# A nanobody interface with a Thorarchaeota glutaredoxin domain-containing protein

Target, a glutaredoxin domain-containing protein from a Thorarchaeota archaeon: MPIGQPFQNLYQQRSSQILQPIRRENVAAVARTEIYTAPECPHSKALKEFLNENKIPYDEKCVLTSPETLGELKEVSGQMAVPVTVIEGEAFVGFDRRAQRRIKRKLGV

Starting nanobody: DVQLQASGGGSVQAGGSLRLSCVASQNIDNDYIVGWYRQVPGSQRERVALILAELPFPAGSVEGRFTISRDNAKNSIYLQMNNLKPEDSAVYYCRAIESDDYWGQGTQVTVSS

Co-folded model of the target and the binder:
Amino acid sequence: MPIGQPFQNLYQQRSSQILQPIRRENVAAVARTEIYTAPECPHSKALKEFLNENKIPYDEKCVLTSPETLGELKEVSGQMAVPVTVIEGEAFVGFDRRAQRRIKRKLGV
Amino acid sequence: DVQLQASGGGSVQAGGSLRLSCVASQNIDNDYIVGWYRQVPGSQRERVALILAELPFPAGSVEGRFTISRDNAKNSIYLQMNNLKPEDSAVYYCRAIESDDYWGQGTQVTVSS
């Protein structure tokens, strides 16, 4: 446990412990996919369908939620476009055929 | 600070058309998400359509009947509403989002049978 920490656990919450706590290794690794979407956007819907079909967990951020979320979109992608997929810090803009191939390669699917 | 003024509401019979306008007090460009929402008393505001950059995204319930557009040179956002139905009756609000979240004061649309 690091000294002077905030806590490991974010997580924490989350609350630690001697750990072989429940659960962590595979869940934490897989939860690294974030997507930025807008409602009624066909490519955002297609992206979600693709991730669900391949059983890739993701956190969805809707750009209408707040100005802060819209600001995040612009910061991670450099442009005003949806969807954006972020995997391990790398942003993939859109969901056309080229973006789909790049995302598939990044995810190993 | 952006102020939005919505207008163009009114009363119309079912099957009719109306065009809503929303004028911003400052330049709003493609860095803003813009849209129209509607609300019936006692319910939450419902999204009707939005534009992100240059692409419109109408809600499914109005797709094919309503068209959202923007004219950045006039700092204006529009909603063309065709084939109106009584269930479209509501107060319509325009919205613009960039570094802050701005709403118009609303314009009433009433569609009678």

The site comprises three stretches of the target: A38 to P42, V63 to K74, and M80 to V82. Of the residues involved, P42, P67, L70 and K74 lie in helices and the rest in loops. The starting binder faces the first stretch with framework R47 and CDR2 F57, the second with residues from all three CDRs, and the third with CDR2 L52.

Numbering is sequential along each chain and follows no antibody scheme. Every structure and binding outcome described here is computed, and none is measured. Each trial modifies the best design so far and is compared with it.

## The CDRs opposite target E40, L64, P67 and K74

Trial 1, N30M + A59N + D101M, is predicted to be severely damaging. In the starting binder, N30 (CDR1) grazes target M80, A59 (CDR2) grazes target E40, and D101 (CDR3) rests against target P67. The variant cannot be placed reliably on the target, and no single replacement can be blamed.

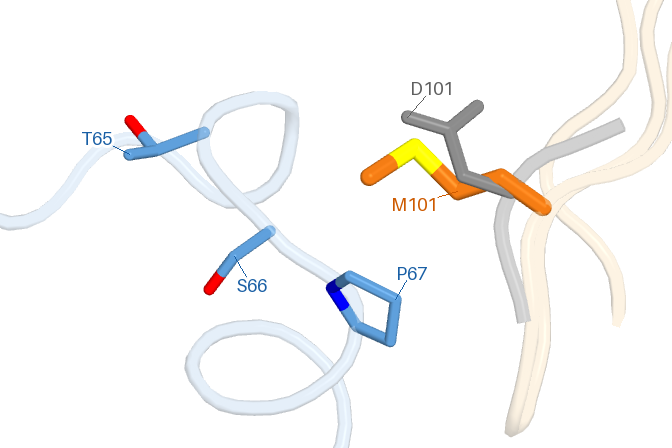
D101M beside target T65, S66 and P67, with the old side chain gray, the new one orange and target residues blue. In every panel, a dashed line is a polar contact in that particular model; the text counts only contacts that most of the models share.

In trial 2, A59E ranks far lower. The alanine makes only marginal contact with target E40, yet glutamate leaves the binding mode unresolved. Repulsion between the carboxylates is plausible, as is a lack of room, which would also fit the asparagine of trial 1.

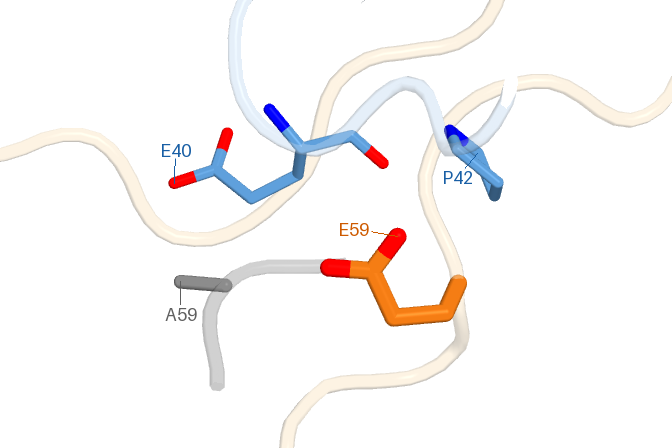
A59E near target E40 and P42, with the variant laid onto the earlier design's pose.

Trial 3 introduces E98R, and predicted affinity is much lower. The CDR3 glutamate forms a salt bridge with target K74, whereas arginine only brushes target P67 and L70. A long, positively charged side chain is probably unwelcome near that lysine, although a charge reversal cannot show what the bridge itself is worth.

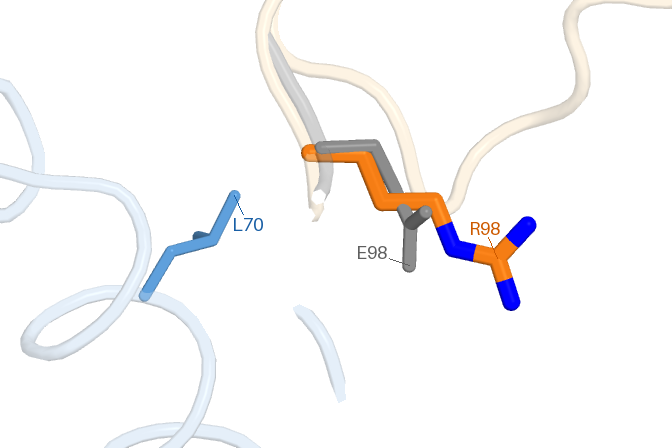
E98R near target L70, with the old binder laid onto the new pose.

I33W, in trial 4, is predicted to be strongly damaging. CDR1 I33 sits against a hydrophobic patch of target V63, L64 and L70, and no dependable complex emerges with tryptophan. The indole ring is likely too large for this space.

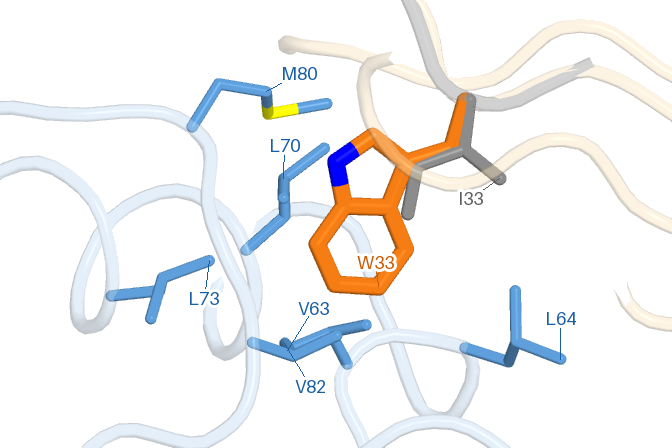
I33W laid onto the earlier design's pose, among target V63, L64, L70, L73, M80 and V82.

With F57H in trial 5, the design ranks far lower. The CDR2 phenyl ring lies across target E40, C41 and P42, while the histidine variant has no well-defined placement. A smaller, more polar ring may cover this surface poorly.

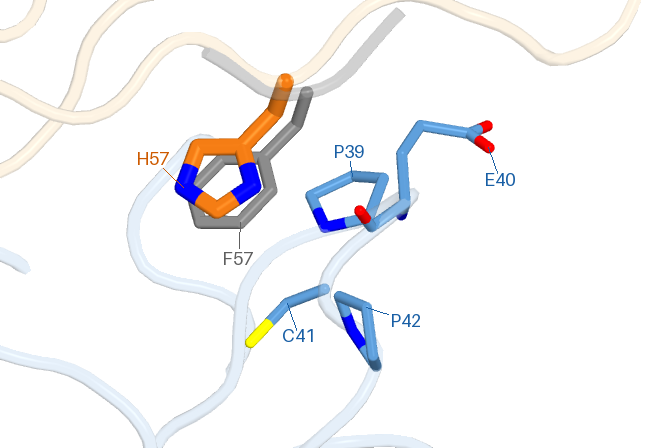
F57H beside target P39, E40, C41 and P42.

## CDR3 and the target surface from L64 to K74

Trial 6, I97L, is predicted to be advantageous and is carried forward. Both side chains lie against target L64 and P67, so the contacts do not explain the gain. Leucine is similarly hydrophobic but branches farther from the backbone, which may let it settle more comfortably.

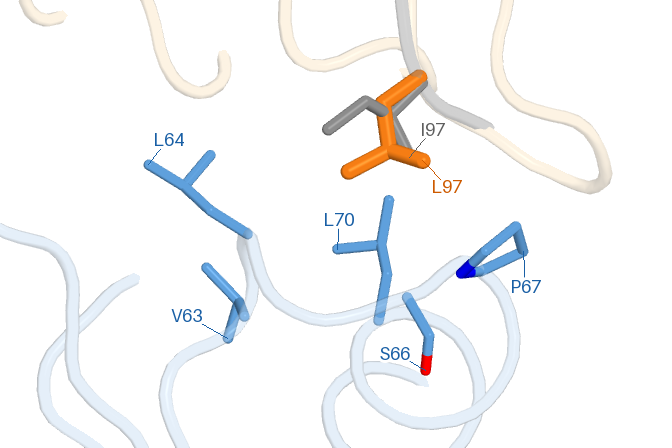
I97L with target V63, L64, S66, P67 and L70.

In trial 7, E98G raises predicted affinity and joins I97L in the best design so far. The salt bridge to target K74 disappears, and glycine only skims target P67 and L70, but the neighboring binder L97 now also meets target S66. The bridge is evidently dispensable in the model. Glycine may free the loop to seat L97 better, without the bulk and charge of the arginine in trial 3.

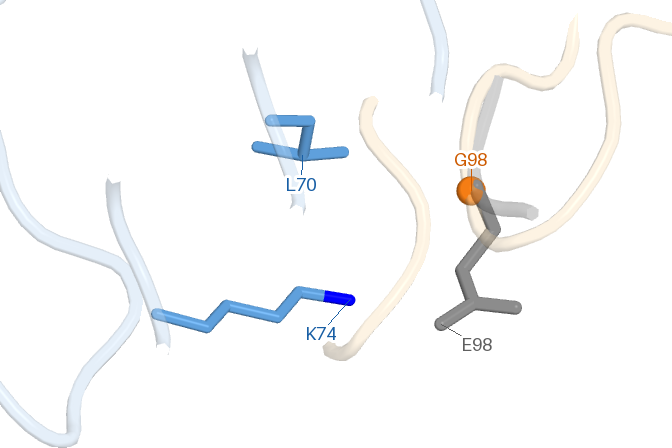
E98G near target L70 and K74.

## The CDRs opposite target C41, L64 and M80

Trial 8, I33A + L50F + F57L, ranks about the same and is not retained. Alanine at 33 keeps only faint contacts, with target L64, L70 and M80. Leucine at 57 holds target E40 and C41 but gives up P42 and V82, both reached by phenylalanine in the best design so far. Meanwhile, CDR2 position 50 extends from target L64 to A38 and P39. Elsewhere, binder G60 gains a backbone hydrogen bond to target E40, binder L97 reaches target L70, and binder L52 trades target A81 for V63. Gains and losses may cancel.

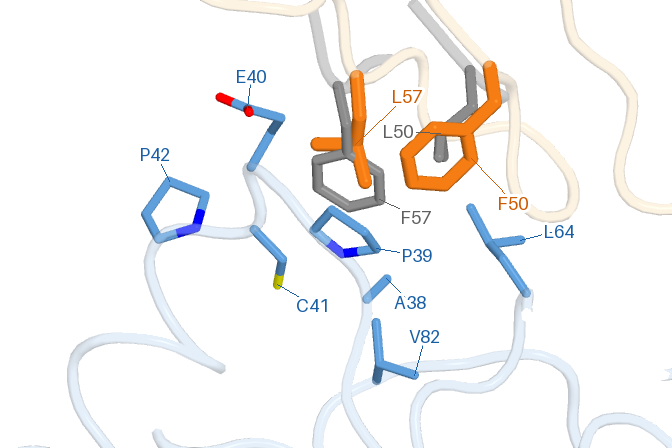
F57L and L50F with target A38 to P42, L64 and V82.

L97H + S99V + D101M ranks far lower in trial 9. Beforehand, binder L97 covers target L64, S66 and P67, and that proline also meets binder D101 and, slightly, S99. The altered CDR3 yields no trustworthy arrangement on the target. Losing the leucine is one possible cause, but D101M, shared with trial 1, is another.

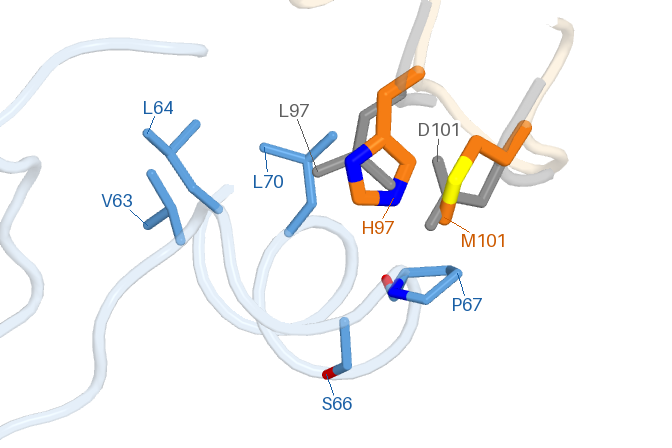
L97H and D101M with target V63, L64, S66, P67 and L70.

Trial 10, F57Y, is predicted to be tolerated, with no gain, and is set aside. Tyrosine stays against target E40 and C41 but loses P42 and V82. Binder I33 also parts from target V63, and binder L52 from target A81. The contrast with histidine suggests that an added hydroxyl is acceptable while a substantial nonpolar surface remains.

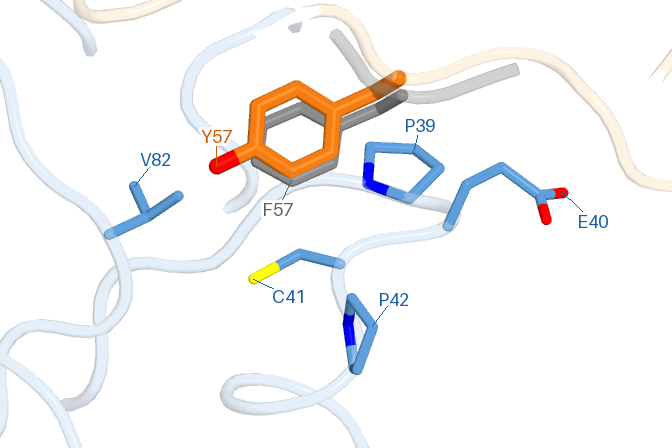
F57Y beside target P39 to P42 and V82.

Predicted affinity is essentially unchanged by P58Y in trial 11, so the best design so far stands. Either residue at this CDR2 position makes only glancing contact with target E40, which may explain the tolerance. Binder R47 picks up target L64, while binder I33 loses target V63.

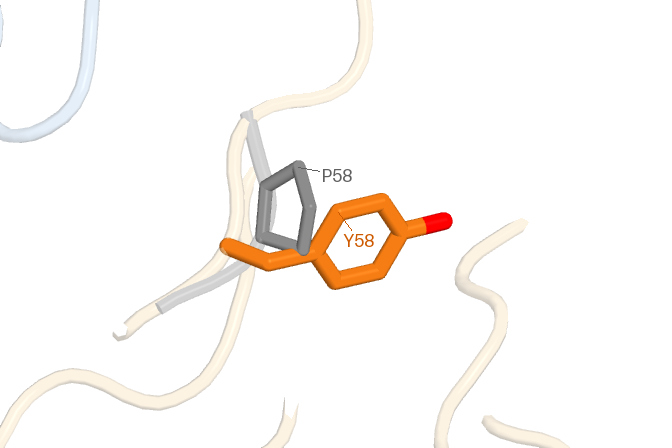
P58Y, with no target residue close enough to be drawn.

In trial 12, D31I is predicted to be highly damaging. CDR1 D31 makes a backbone hydrogen bond to target K74, whereas isoleucine has no persistent partner. Binder Y32 now engages target L70 and M80, with a hydrogen bond to the M80 backbone. However, binder L52 loses target M80 and A81, and binder L97 loses target S66. A branched hydrophobic residue in place of aspartate may reshape CDR1 and unseat the other loops.

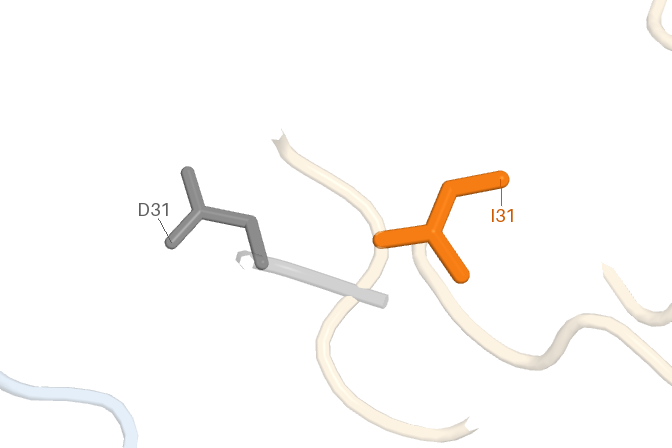
D31I, with the old binder laid onto the new pose and no target residue near enough to be drawn.

Trial 13, Y32F + L50V + R95Q, ranks about level and is not adopted. Position 32 remains at the fringe of target M80, and valine at 50 preserves the contact with target L64. Glutamine at CDR3 position 95 drops the arginine's hydrogen bond to the target L64 backbone, and binder F57 loses target P42. That hydrogen bond appears nonessential, at least in this combination.

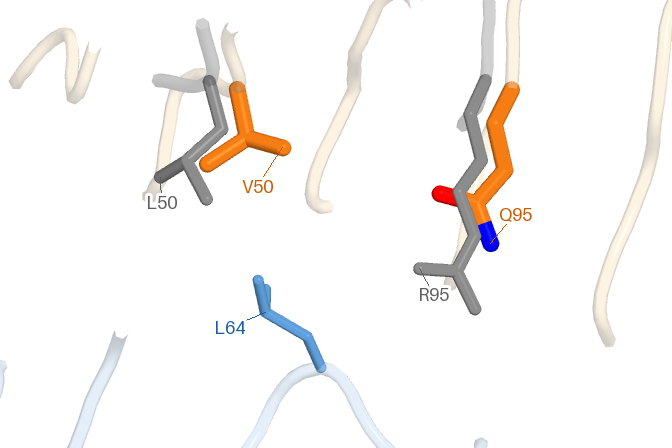
L50V and R95Q beside target L64.

For D31A + L52K + G98M, in trial 14, predicted affinity is far lower. The replacements affect the residue bonded to target K74, the leucine lying on target M80, A81 and V82, and the CDR3 glycine. The variant's position on the target is too uncertain to assign contacts. Putting lysine's charge against a nonpolar patch could be costly, but the effects are not separated.

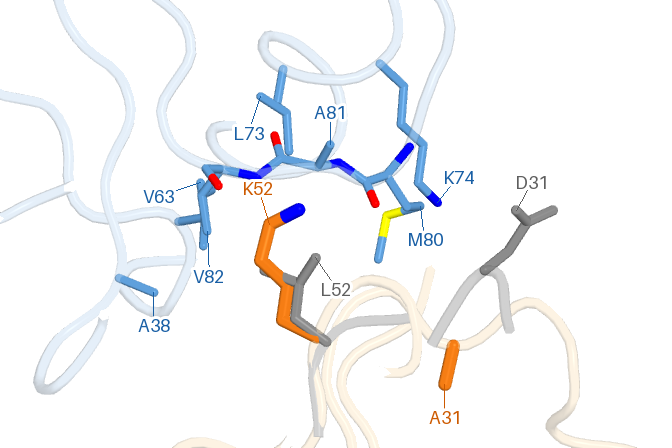
L52K and D31A laid onto the earlier design's pose, with target residues including K74, M80, A81 and V82.

## CDR2, CDR3 and the rim of the site

Trial 15, A53G + F57Y + P58Y, ranks higher, and all three replacements are carried forward. Positions 53 and 58 remain in marginal contact with target M80 and E40, respectively. Y57 covers target E40, C41 and P42 but not V82. As in trial 11, binder R47 gains target L64 and binder I33 loses target V63. Neither tyrosine helps alone, so the benefit may come from glycine's flexibility or from the combination; A53G is not tested separately.

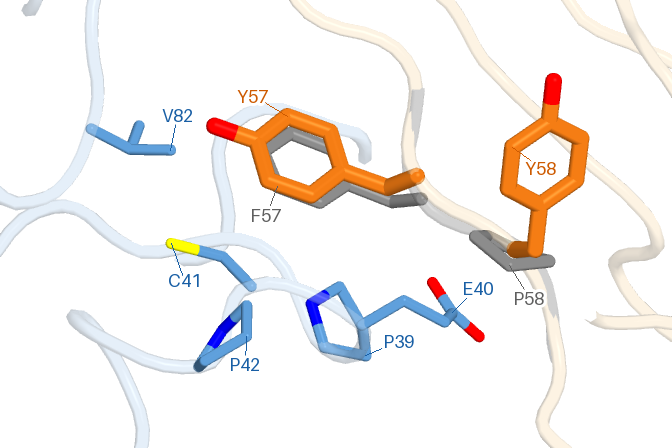
F57Y and P58Y with target P39 to P42 and V82.

D100E, in trial 16, is predicted to be tolerated but brings no advantage and is not kept. Both acidic side chains scarcely reach target P67, so an extra methylene at this edge of CDR3 probably matters little.

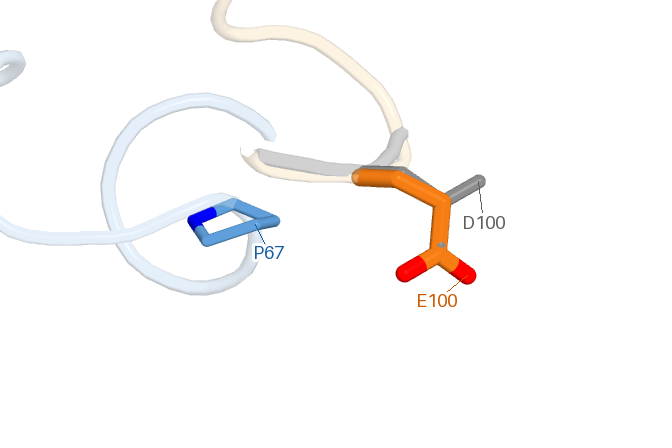
D100E near target P67.

Trial 17 makes the replacement L52S, and predicted affinity falls sharply. Leucine spans target M80, A81 and V82, whereas serine offers a hydrogen bond to the M80 backbone. Binder I33 also comes into contact with target M80. Neither addition appears to make up for the lost hydrophobic coverage.

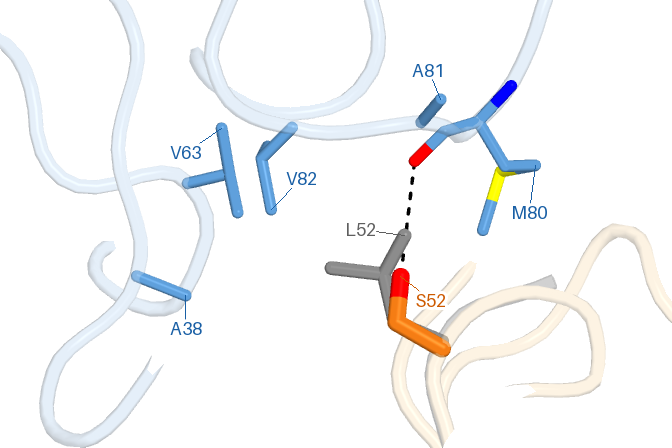
L52S with target A38, V63, M80, A81 and V82.

In trial 18, Y58F leaves the rank about unchanged, and tyrosine stays. Both rings only graze target E40, which suggests that the hydroxyl contributes little.

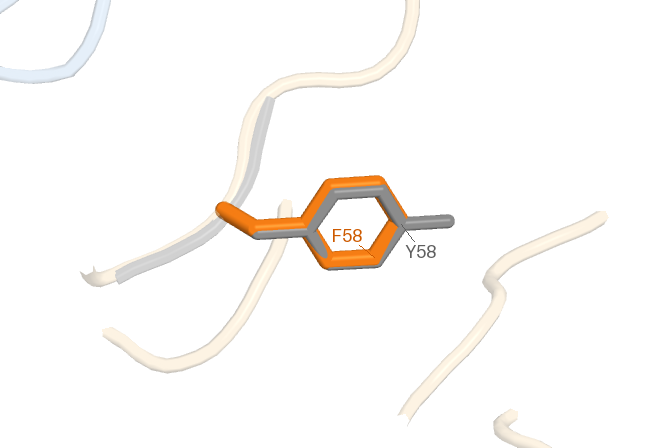
Y58F, with no target residue close enough to be drawn.

Trial 19, L97Q + S99H + D100Y, ranks lower. Glutamine at 97 still touches target L64 and forms a hydrogen bond to its backbone, but lacks leucine's contacts with target S66 and P67. Position 99 stays marginal to that proline, and Y100 has no consistent contact. Binder R95 also loses its hydrogen bond to target L64, and binder D101 leaves target P67. Uncovering the proline may account for the decline, though no replacement is isolated.

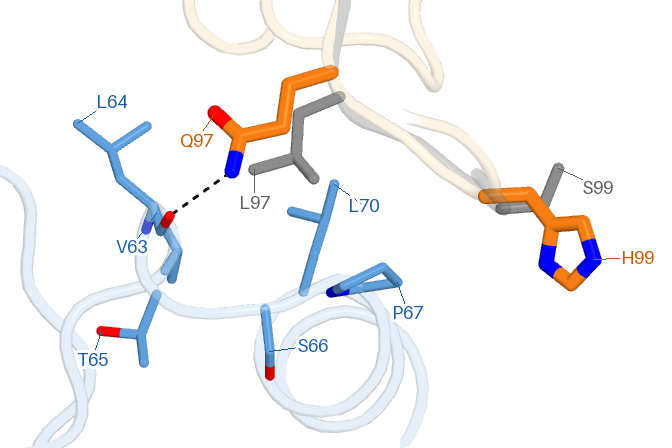
L97Q and S99H with target V63 to P67 and L70.

## The interface as a whole

The best design overall comes from trial 15. It carries A53G + F57Y + P58Y + I97L + E98G and ranks far higher than the starting nanobody, with a confidently predicted interface.

Final nanobody: DVQLQASGGGSVQAGGSLRLSCVASQNIDNDYIVGWYRQVPGSQRERVALILGELPYYAGSVEGRFTISRDNAKNSIYLQMNNLKPEDSAVYYCRALGSDDYWGQGTQVTVSS

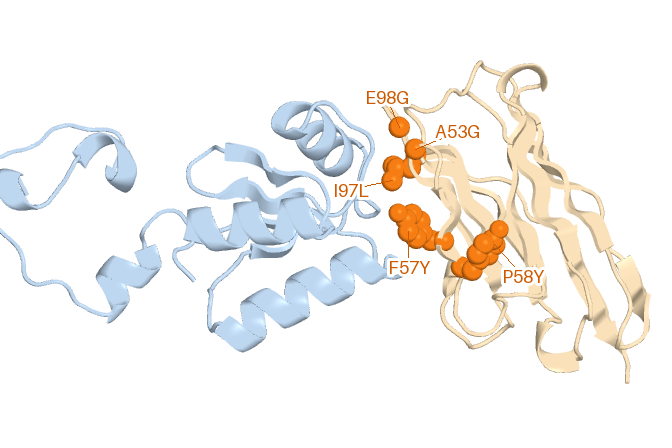
The final complex, with the target pale blue, the binder pale orange and the side chains that differ from the start as orange spheres.

The predictions favor a binder that covers this target's nonpolar patches with side chains of suitable size. In the binder, leucine at 52 suits target M80, A81 and V82, and leucine at 97 suits target L64, S66 and P67. Phenylalanine or tyrosine at 57 covers the target surface around C41, with leucine tolerated in one combination. Binder I33 and L50 add hydrophobic contact around target L64; in combined replacements, position 33 accepts alanine, and position 50 valine or phenylalanine.

Around this core, binder R47 forms a salt bridge with target E40 and binder D101 rests on target P67, though neither is replaced alone. The hydrogen bond from binder R95 seems optional. The predictions prefer glycine at 98 to the salt-bridging glutamate, and aspartate at 31 to isoleucine, even though the D31 bond to target K74 is not among the final contacts. Binder positions 58 and 100 tolerate the single replacements tried.

The predictions disfavor a very bulky ring at 33, histidine at 57, glutamate at 59 beside target E40, and arginine at 98 near target K74. They also disfavor exchanging hydrophobic coverage for a polar side chain at 52 and, less certainly, at 97, even when a new hydrogen bond forms.